Redesigning a 65-residue minibinder against a molybdopterin oxidoreductase

The target is a molybdopterin oxidoreductase from the Terrabacteria group, and the sequence shown may be one domain of it.

Target sequence: MSTRILTCIVCPRSCRITVEDGGAEITGYGCRRGLKYAEQEIREPRRMLTTTVTVRGGILPRLPVVSSADIPRRLFPACLAELARVVVDAPVAYGQVIVKDIAGTGVDIVAARELAEKVG

Starting binder: SDEEKLEFFERELETIEDVGFKNKKLIKLFKKAIKEMRKNGFSEEKEIEFYALAEEFEKEYLAEQ

Computed backbone of the complex, before any changes:
Amino acid sequence: MSTRILTCIVCPRSCRITVEDGGAEITGYGCRRGLKYAEQEIREPRRMLTTTVTVRGGILPRLPVVSSADIPRRLFPACLAELARVVVDAPVAYGQVIVKDIAGTGVDIVAARELAEKVG
Amino acid sequence: SDEEKLEFFERELETIEDVGFKNKKLIKLFKKAIKEMRKNGFSEEKEIEFYALAEEFEKEYLAEQ
């Protein structure tokens, strides 16, 4: 028997959801949306993707980037493979879209900071 | 800000671990760099060192695929 506790994030009540035996029993949710949240979290964990890409002509050789929304963790390898082929020319604006629809997710990868062009 | 940059580096390490990256020596180098920046503050040298580690991660992870 295994027990996992999740904190529901779909409403202000922050229900404590109990998941037993990998999802065989889910209790403690306060609404249908909370149940769906727990089921999704068990089957397909989603996280913000945080990484760097190659920059040409910038004051730094790498540009910090982040996904515009959570992405299924199982897709991170495909996202990193696509991002490894990306080269961005400085200057870069904060929030600039670097890759649209990364790995077919509908989520964009955006610059996490501004980055100036190297002079000289 | 320095705190925002440090939080970014920590989140990047989380992503590296989430993909199951296997080079434990390189992961230790990431952790050491973050620890040193927390203890001693940011410097341009340490920031550049971190991005060199990030580039090495990209090369090694891509080769594992």
């Amino acid at each position: 028997m295994s027990t996992r506790i999740l904190t529901c994030i779909v409403c202000p009540r922050s229900c404590r959801i109990t998941v037993e035996d990998g999802g065989a029993e889910i209790t403690g949710y306060g609404c249908r949306r909370g149940l769906k949240y727990a089921e999704q979290e068990i089957r397909e964990p989603r996280r913000m993707l945080t990484t760097t890409v190659t920059v040409r002509g910038g004051i730094l050789p790498r540009l910090p980037v982040v996904s515009s929304a959570d992405i299924p963790r199982r897709l991170f390898p495909a996202c990193l493979a696509e991002l490894a082929r990306v080269v961005v020319d400085a200057p870069v604006a904060y929030g600039q879209v670097i890759v649209k629809d990364i790995a077919g997710t509908g989520v964009d990868i955006v610059a996490a900071r501004e980055l100036a062009e190297k002079v000289g | 800000s320095d705190e925002e940059k440090l939080e970014f580096f920590e989140r990047e390490l989380e992503t590296i671990e989430d993909v199951g990256f296997k080079n434990k020596k390189l992961i230790k180098l990431f952790k050491k760099a973050i620890k040193e920046m927390r203890k001693n503050g940011f410097s341009e040298e340490k920031e550049i060192e971190f991005y060199a580690l990030a580039e090495e991660f990209e090369k090694e992870y891509l080769a594992e695929q």

Every structure here is computed, and so is every reported effect, which rests on how a structure prediction model scored the interface; nothing was measured.

The first trial was T15Y, in the binder's first helix. The side chain of Thr15 made a hydrogen bond to the backbone of the target's Thr50 and rested against Phe76. With T15Y, binding was predicted to weaken by a large margin, so the starting design remained the best design so far. The model no longer settled on a reliable placement for the binder, which leaves no new contacts to read. Tyrosine is much larger than threonine, and a likely reason is that this spot has no room for it.

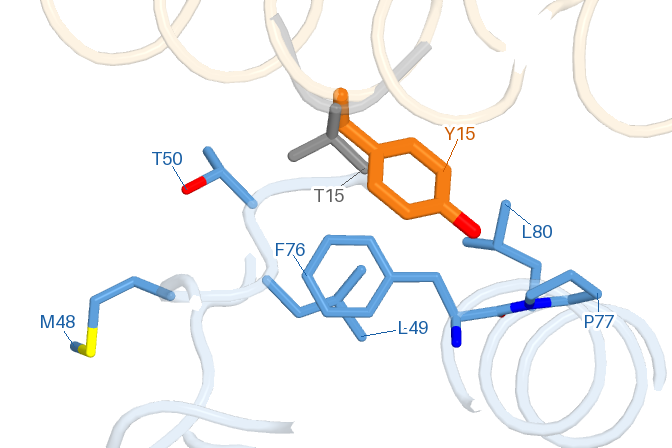
T15Y, with the old side chain in gray, the new one in orange and the target's residues, including Thr50 and Phe76, in blue, the variant laid onto the earlier design's pose. Only one of the repeated predictions is pictured each time, with dashes for its possible hydrogen bonds; some don't hold up in repeat predictions, and the text doesn't count them.

The second trial was F8L, two helical turns earlier. Phe8 lay against the target's Thr50, Thr52, Pro64 and Ala112. The predicted outcome of F8L was a gain in binding to the target, and it became the best design so far. Leu8 kept Pro64 and Ala112 but gave up both threonines, while the binder's Asp18 added a salt bridge with the target's Arg47. Perhaps the smaller, still nonpolar side chain suits the proline and alanine better than a ring does.

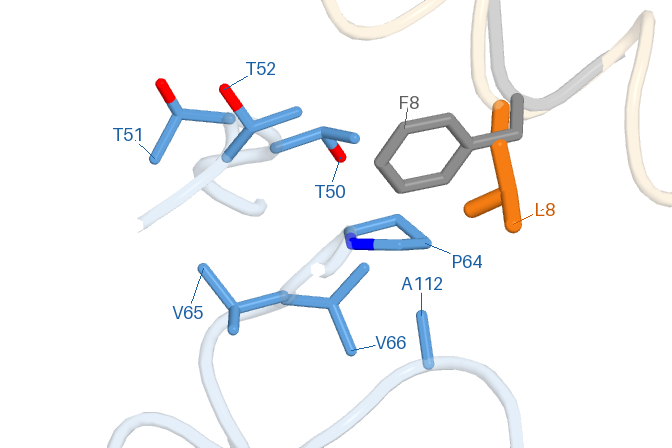
F8L beside the target's Thr50, Thr52, Pro64 and Ala112.

The third trial combined D18N + E55N + E58I. Asp18, in helix 1, held salt bridges with the target's Arg47 and Arg73. In helix 3, Glu55 only grazed Arg62, while Glu58 formed a salt bridge with Arg62 and touched Ala84. Set against the best design so far, the variant was predicted to bind less well, and it was dropped. Asn18 still lay against Arg73 and Phe76, and Asn55 gained a hydrogen bond to Arg62, but Ile58 made only slight contacts. Losing negative charge opposite several arginines is a plausible cause, though the three replacements cannot be separated.

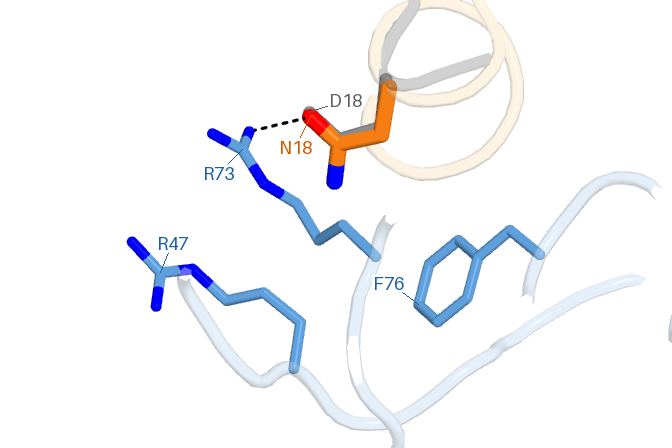
D18N beside the target's Arg47, Arg73 and Phe76.

The fourth trial was E12H. Glu12, in helix 1, rested on the target's Thr50 and Thr51. Binding to the target was examined for this variant, and the prediction was parity with the best design so far, which stayed in place. His12 kept both threonines and added a hydrogen bond to Thr51. Glu12 had no salt bridge to lose, which may be why a different polar side chain did about as well.

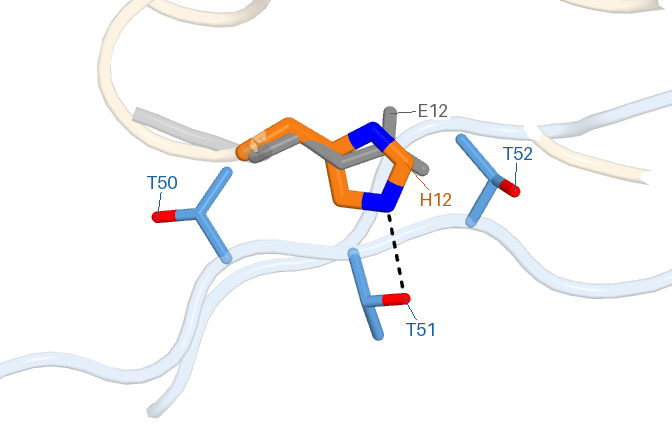
E12H beside the target's Thr50, Thr51 and Thr52.

The fifth trial combined K5F + D18E + E47Y. Lys5, in helix 1, sat near the target's Arg113, two positive charges close together. Asp18 paired with Arg47 and Arg73, and Glu47, in helix 3, paired with Arg113 and touched Leu60. The variant was predicted to engage the target less strongly than the best design so far did, and it was not kept. Phe5 now lay against Arg113, Glu18 kept its salt bridge with Arg47 but not Arg73, and Tyr47 only brushed Leu60. Nearby, the binder's Glu4 took up a salt bridge with Arg113. The lost charge pairs may have cost more than the new contacts returned, but the trial does not show which replacement mattered.

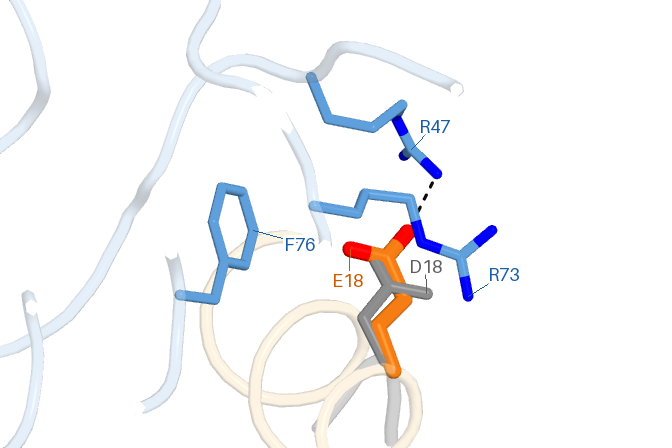
D18E, from the variant that also carried K5F and E47Y, beside the target's Arg47, Arg73 and Phe76.

The sixth trial tested D18E alone, again starting from Asp18 and its salt bridges with the target's Arg47 and Arg73. With D18E, binding was predicted to hold steady, and the best design so far was unchanged. Glu18 kept both salt bridges, rested on Arg47 and Phe76, and its backbone made a hydrogen bond to Arg73. Both side chains are negatively charged, which probably explains why they were interchangeable here.

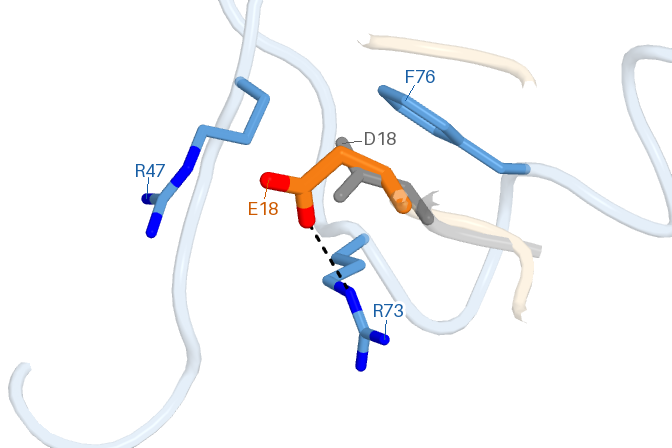
D18E as a single replacement, beside the target's Arg47, Arg73 and Phe76.

The seventh trial combined K5A + L8D + D18N. Lys5 was still close to the target's Arg113, Leu8 lay on Pro64 and Ala112, and Asp18 bridged Arg47 and Arg73. The predicted outcome was a large loss of binding to the target, so the variant was discarded. Ala5 had no steady contact, Asp8 only skimmed Thr50 and Ala112, and Asn18 kept a hydrogen bond to Arg73 in place of the salt bridges. A charged side chain at position 8, beside nonpolar residues, is a reasonable suspect, but the replacements were not tested apart.

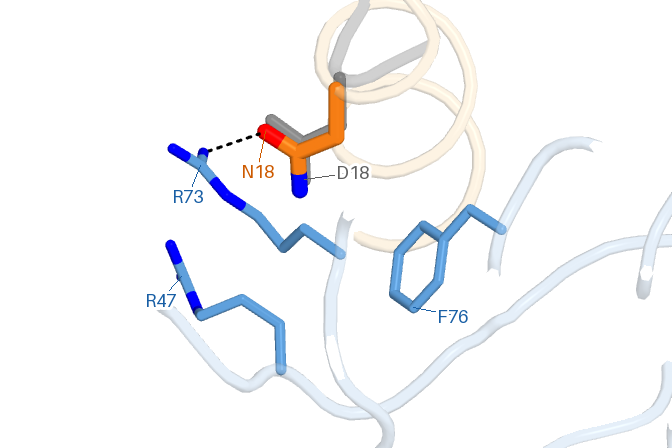
D18N, from the variant that also carried K5A and L8D, beside the target's Arg47, Arg73 and Phe76.

The eighth trial was K5I, at the lysine near the target's Arg113. Set against the best design so far, this variant was predicted to be superior, and it took over that place. Ile5 made only light contact with Arg113. Elsewhere the binder's Tyr51 gained contact with Pro61, while Asp18 lost its salt bridge with Arg47. The likeliest benefit is the removal of a positive charge from beside an arginine.

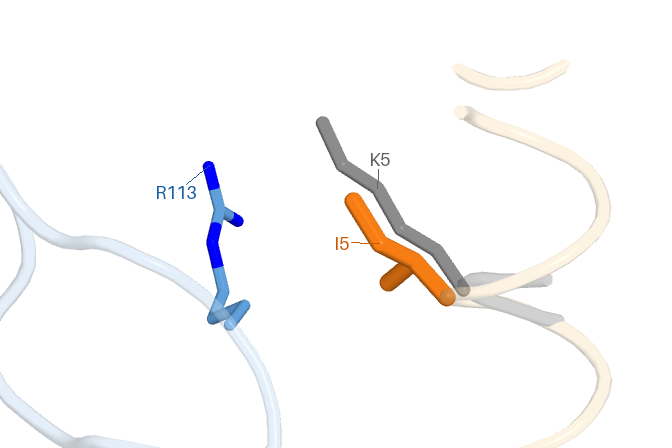
K5I beside the target's Arg113.

The ninth trial combined L6I + E47L + E58L. Leu6 had no steady contact with the target, Glu47 paired with Arg113 and touched Leu60, and Glu58 paired with Arg62 and touched Ala84. Binding to the target was examined, and the prediction was a loss relative to the best design so far, which stood. Leu47 kept Leu60 and Leu58 moved onto Leu80, but both salt bridges were gone. The binder's Tyr51 also lost contact with Leu60, Pro61 and Pro64. The missing charge pairs may have contributed, though the trial cannot assign the loss to any one replacement.

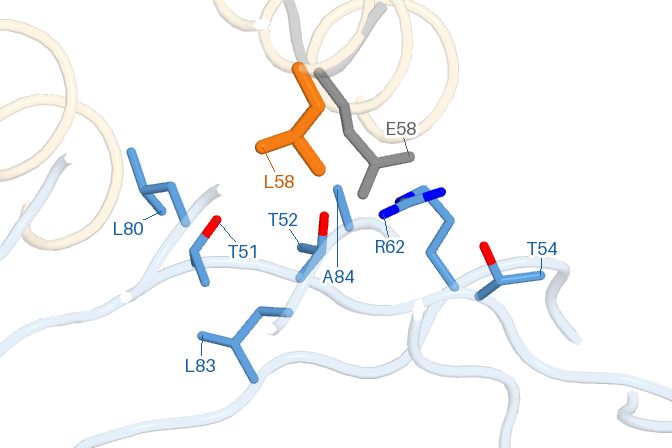
E58L, from the variant that also carried L6I and E47L, beside the target's Arg62, Leu80 and Ala84.

The tenth trial was T15N, at the threonine bonded to the backbone of the target's Thr50. The variant was predicted to engage the target less strongly than the best design so far did, and it was set aside. Asn15 kept that hydrogen bond and the contact with Phe76, and even added Leu49, while the binder's Asp18 lost Phe76. These contacts do not explain the result.

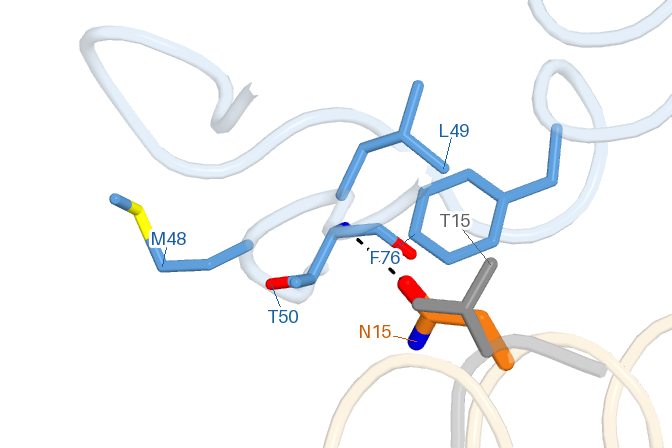
T15N beside the target's Leu49, Thr50 and Phe76.

The eleventh trial tested E58L alone, removing the glutamate that paired with the target's Arg62 and touched Ala84. With E58L, binding was predicted to hold steady, and the best design so far was retained. Leu58 rested on Leu80 instead, and the binder's Asp18 regained a salt bridge with Arg47, while Tyr51 lost Pro61 and Leu62 lost Ala84. The new nonpolar contact may roughly offset the missing charge pair.

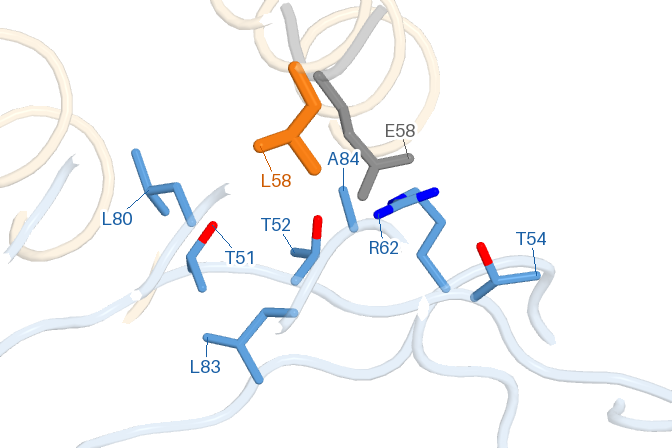
E58L as a single replacement, beside the target's Arg62, Leu80 and Ala84.

The twelfth trial combined S1D + Y61F + L62V. Ser1 had no steady contact with the target. In helix 3, Tyr61 lay on Pro77 and Leu80, and Leu62 on Ala81 and Ala84. The predicted outcome was a gain in binding to the target, making this the best design so far. Asp1 still touched nothing steadily, Phe61 kept both of its partners, and Val62 only grazed Ala84. Elsewhere in the binder, Glu12 gained a hydrogen bond to Thr51, Thr15 reached Leu80 and Val19 reached Pro77. The changes at the replaced positions do not explain the gain, and no single replacement can be credited.

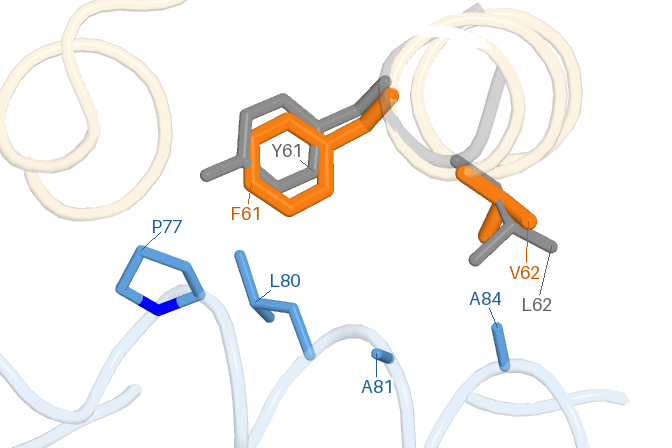
Y61F and L62V beside the target's Pro77, Leu80, Ala81 and Ala84.

The thirteenth trial combined E47F + E55Q + Q65W. Glu47 paired with the target's Arg113 and touched Leu60, Glu55 only grazed Arg62, and Gln65, near the end of the chain, made slight contact with Pro77. Set against the best design so far, the variant was predicted to be inferior and was not kept. Trp65 settled on Pro77 and Ala81, and Phe47 kept Leu60 but not the salt bridge. That lost charge pair is one possible cause, unproven within a group of three.

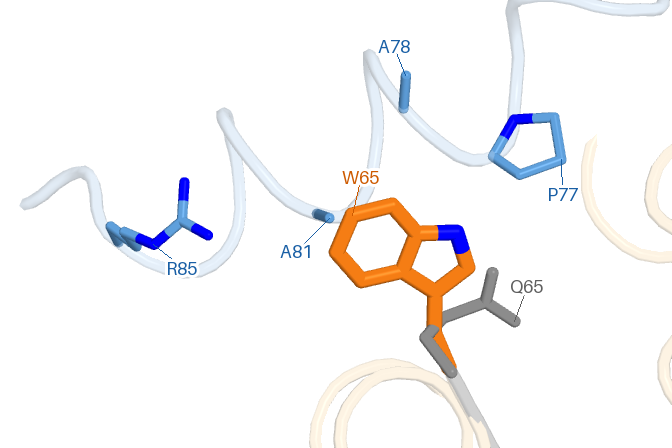
Q65W beside the target's Pro77 and Ala81.

The fourteenth trial combined L8F + D18N + A54F. Leu8 lay on the target's Pro64 and Ala112, Asp18 bridged Arg47 and Arg73, and Ala54, in helix 3, lightly touched Thr52 and Arg62. Binding to the target was examined, and a loss relative to the best design so far was predicted, so that design stayed. Phe8 traded Pro64 for Thr50, Asn18 had only a hydrogen bond to Arg73, and Phe54 spread over Thr51, Thr52 and Arg62. The added aromatic contact evidently did not compensate, and lost charge at position 18 may be part of the reason.

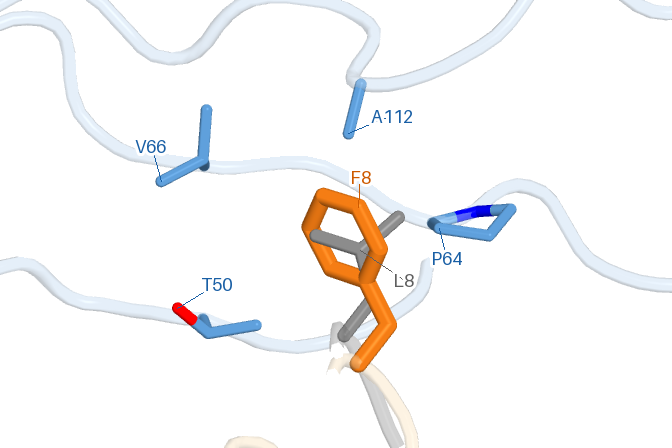
L8F beside the target's Thr50, Pro64 and Ala112.

The fifteenth trial combined L8R + D18E + E47Q. The starting contacts were Leu8 on the target's Pro64 and Ala112, Asp18 with Arg47 and Arg73, and Glu47 with Arg113 and Leu60. The variant was predicted to engage the target far less strongly than the best design so far did, and it was rejected. The whole binder shifted in the model. Arg8 lay on Thr50 and Val66, Glu18 kept both salt bridges, and Gln47 had a hydrogen bond to Arg113 instead of a charge pair. A positive charge placed in a largely nonpolar patch may be to blame, though the replacements came together.

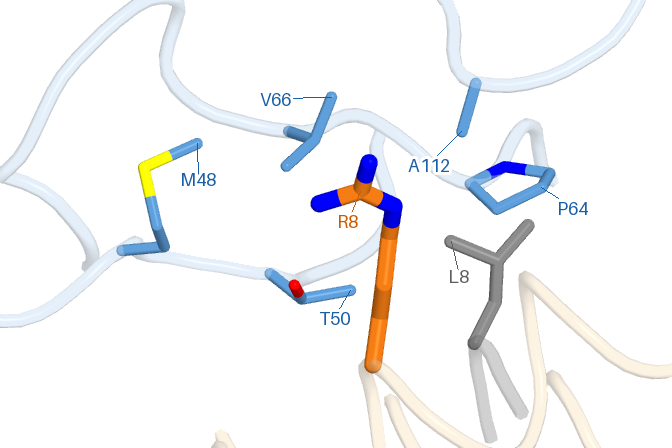
L8R beside the target's Thr50, Pro64, Val66 and Ala112.

The sixteenth trial was F61Y, at the phenylalanine resting on the target's Pro77 and Leu80. With F61Y, binding was predicted to hold steady, and the best design so far was not replaced. Tyr61 kept both contacts, although the binder's Ile5, Thr15 and Val19 each lost one elsewhere. Either aromatic ring seems able to cover this nonpolar spot.

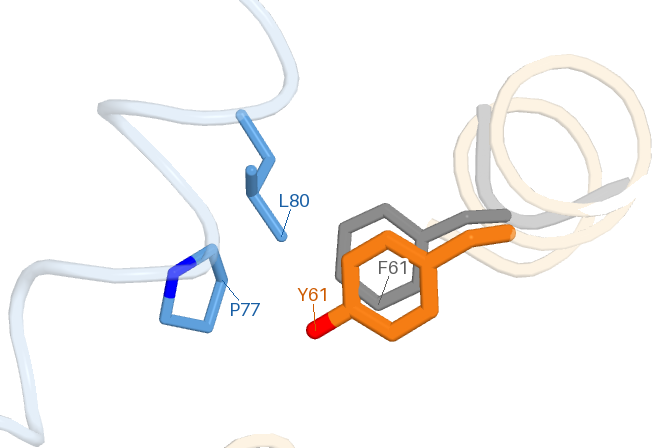
F61Y beside the target's Pro77 and Leu80.

The overall best is therefore the design from the twelfth trial, carrying S1D, K5I, F8L, Y61F and L62V. It was predicted to bind far better than the starting design.

Final binder: DDEEILELFERELETIEDVGFKNKKLIKLFKKAIKEMRKNGFSEEKEIEFYALAEEFEKEFVAEQ

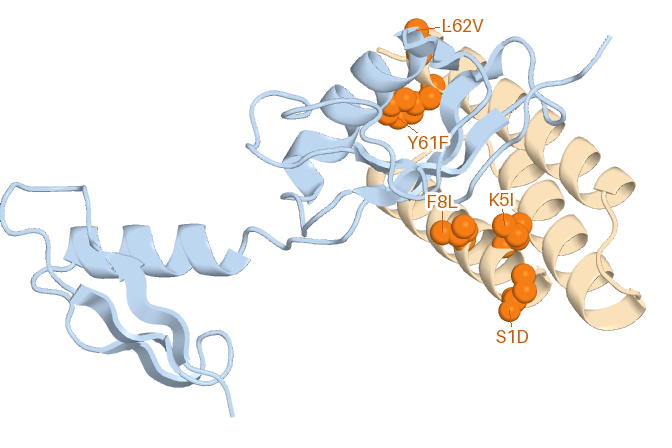
The whole final complex, with the target in pale blue, the binder in pale orange and the side chains that differ from the start as orange spheres.

What the predictions favor is a binder whose first and third helices match nonpolar side chains to the target's nonpolar patches and negative ones to its arginines. Position 8 wants a medium-sized nonpolar side chain against Pro64 and Ala112. Leucine beat phenylalanine there on its own, and the two variants with a charge at that position fared worst among the combinations. Position 5, near Arg113, does better with isoleucine than with lysine. Position 15 favors threonine, since both tyrosine and asparagine lost when tested alone.

Position 18 calls for a negative charge facing Arg47 and Arg73. Aspartate and glutamate were equivalent, while asparagine appeared only in losing combinations. Glu47, paired with Arg113, also looks worth keeping: every variant that replaced it lost, though never as a single replacement. Position 58 is more forgiving, with leucine matching glutamate, and position 12 accepts glutamate or histidine beside the threonines.

Position 61 wants an aromatic ring on Pro77 and Leu80, with or without the hydroxyl. Tyr51, Val19 and Phe57 supply further contact with nonpolar parts of the target and were never replaced, so their importance is inferred from contacts alone. The main things to avoid are charge at position 8, positive charge beside Arg113, and bulk at position 15. Extra aromatic contact is no guarantee either, because the variants that added it at positions 54 and 65 still lost.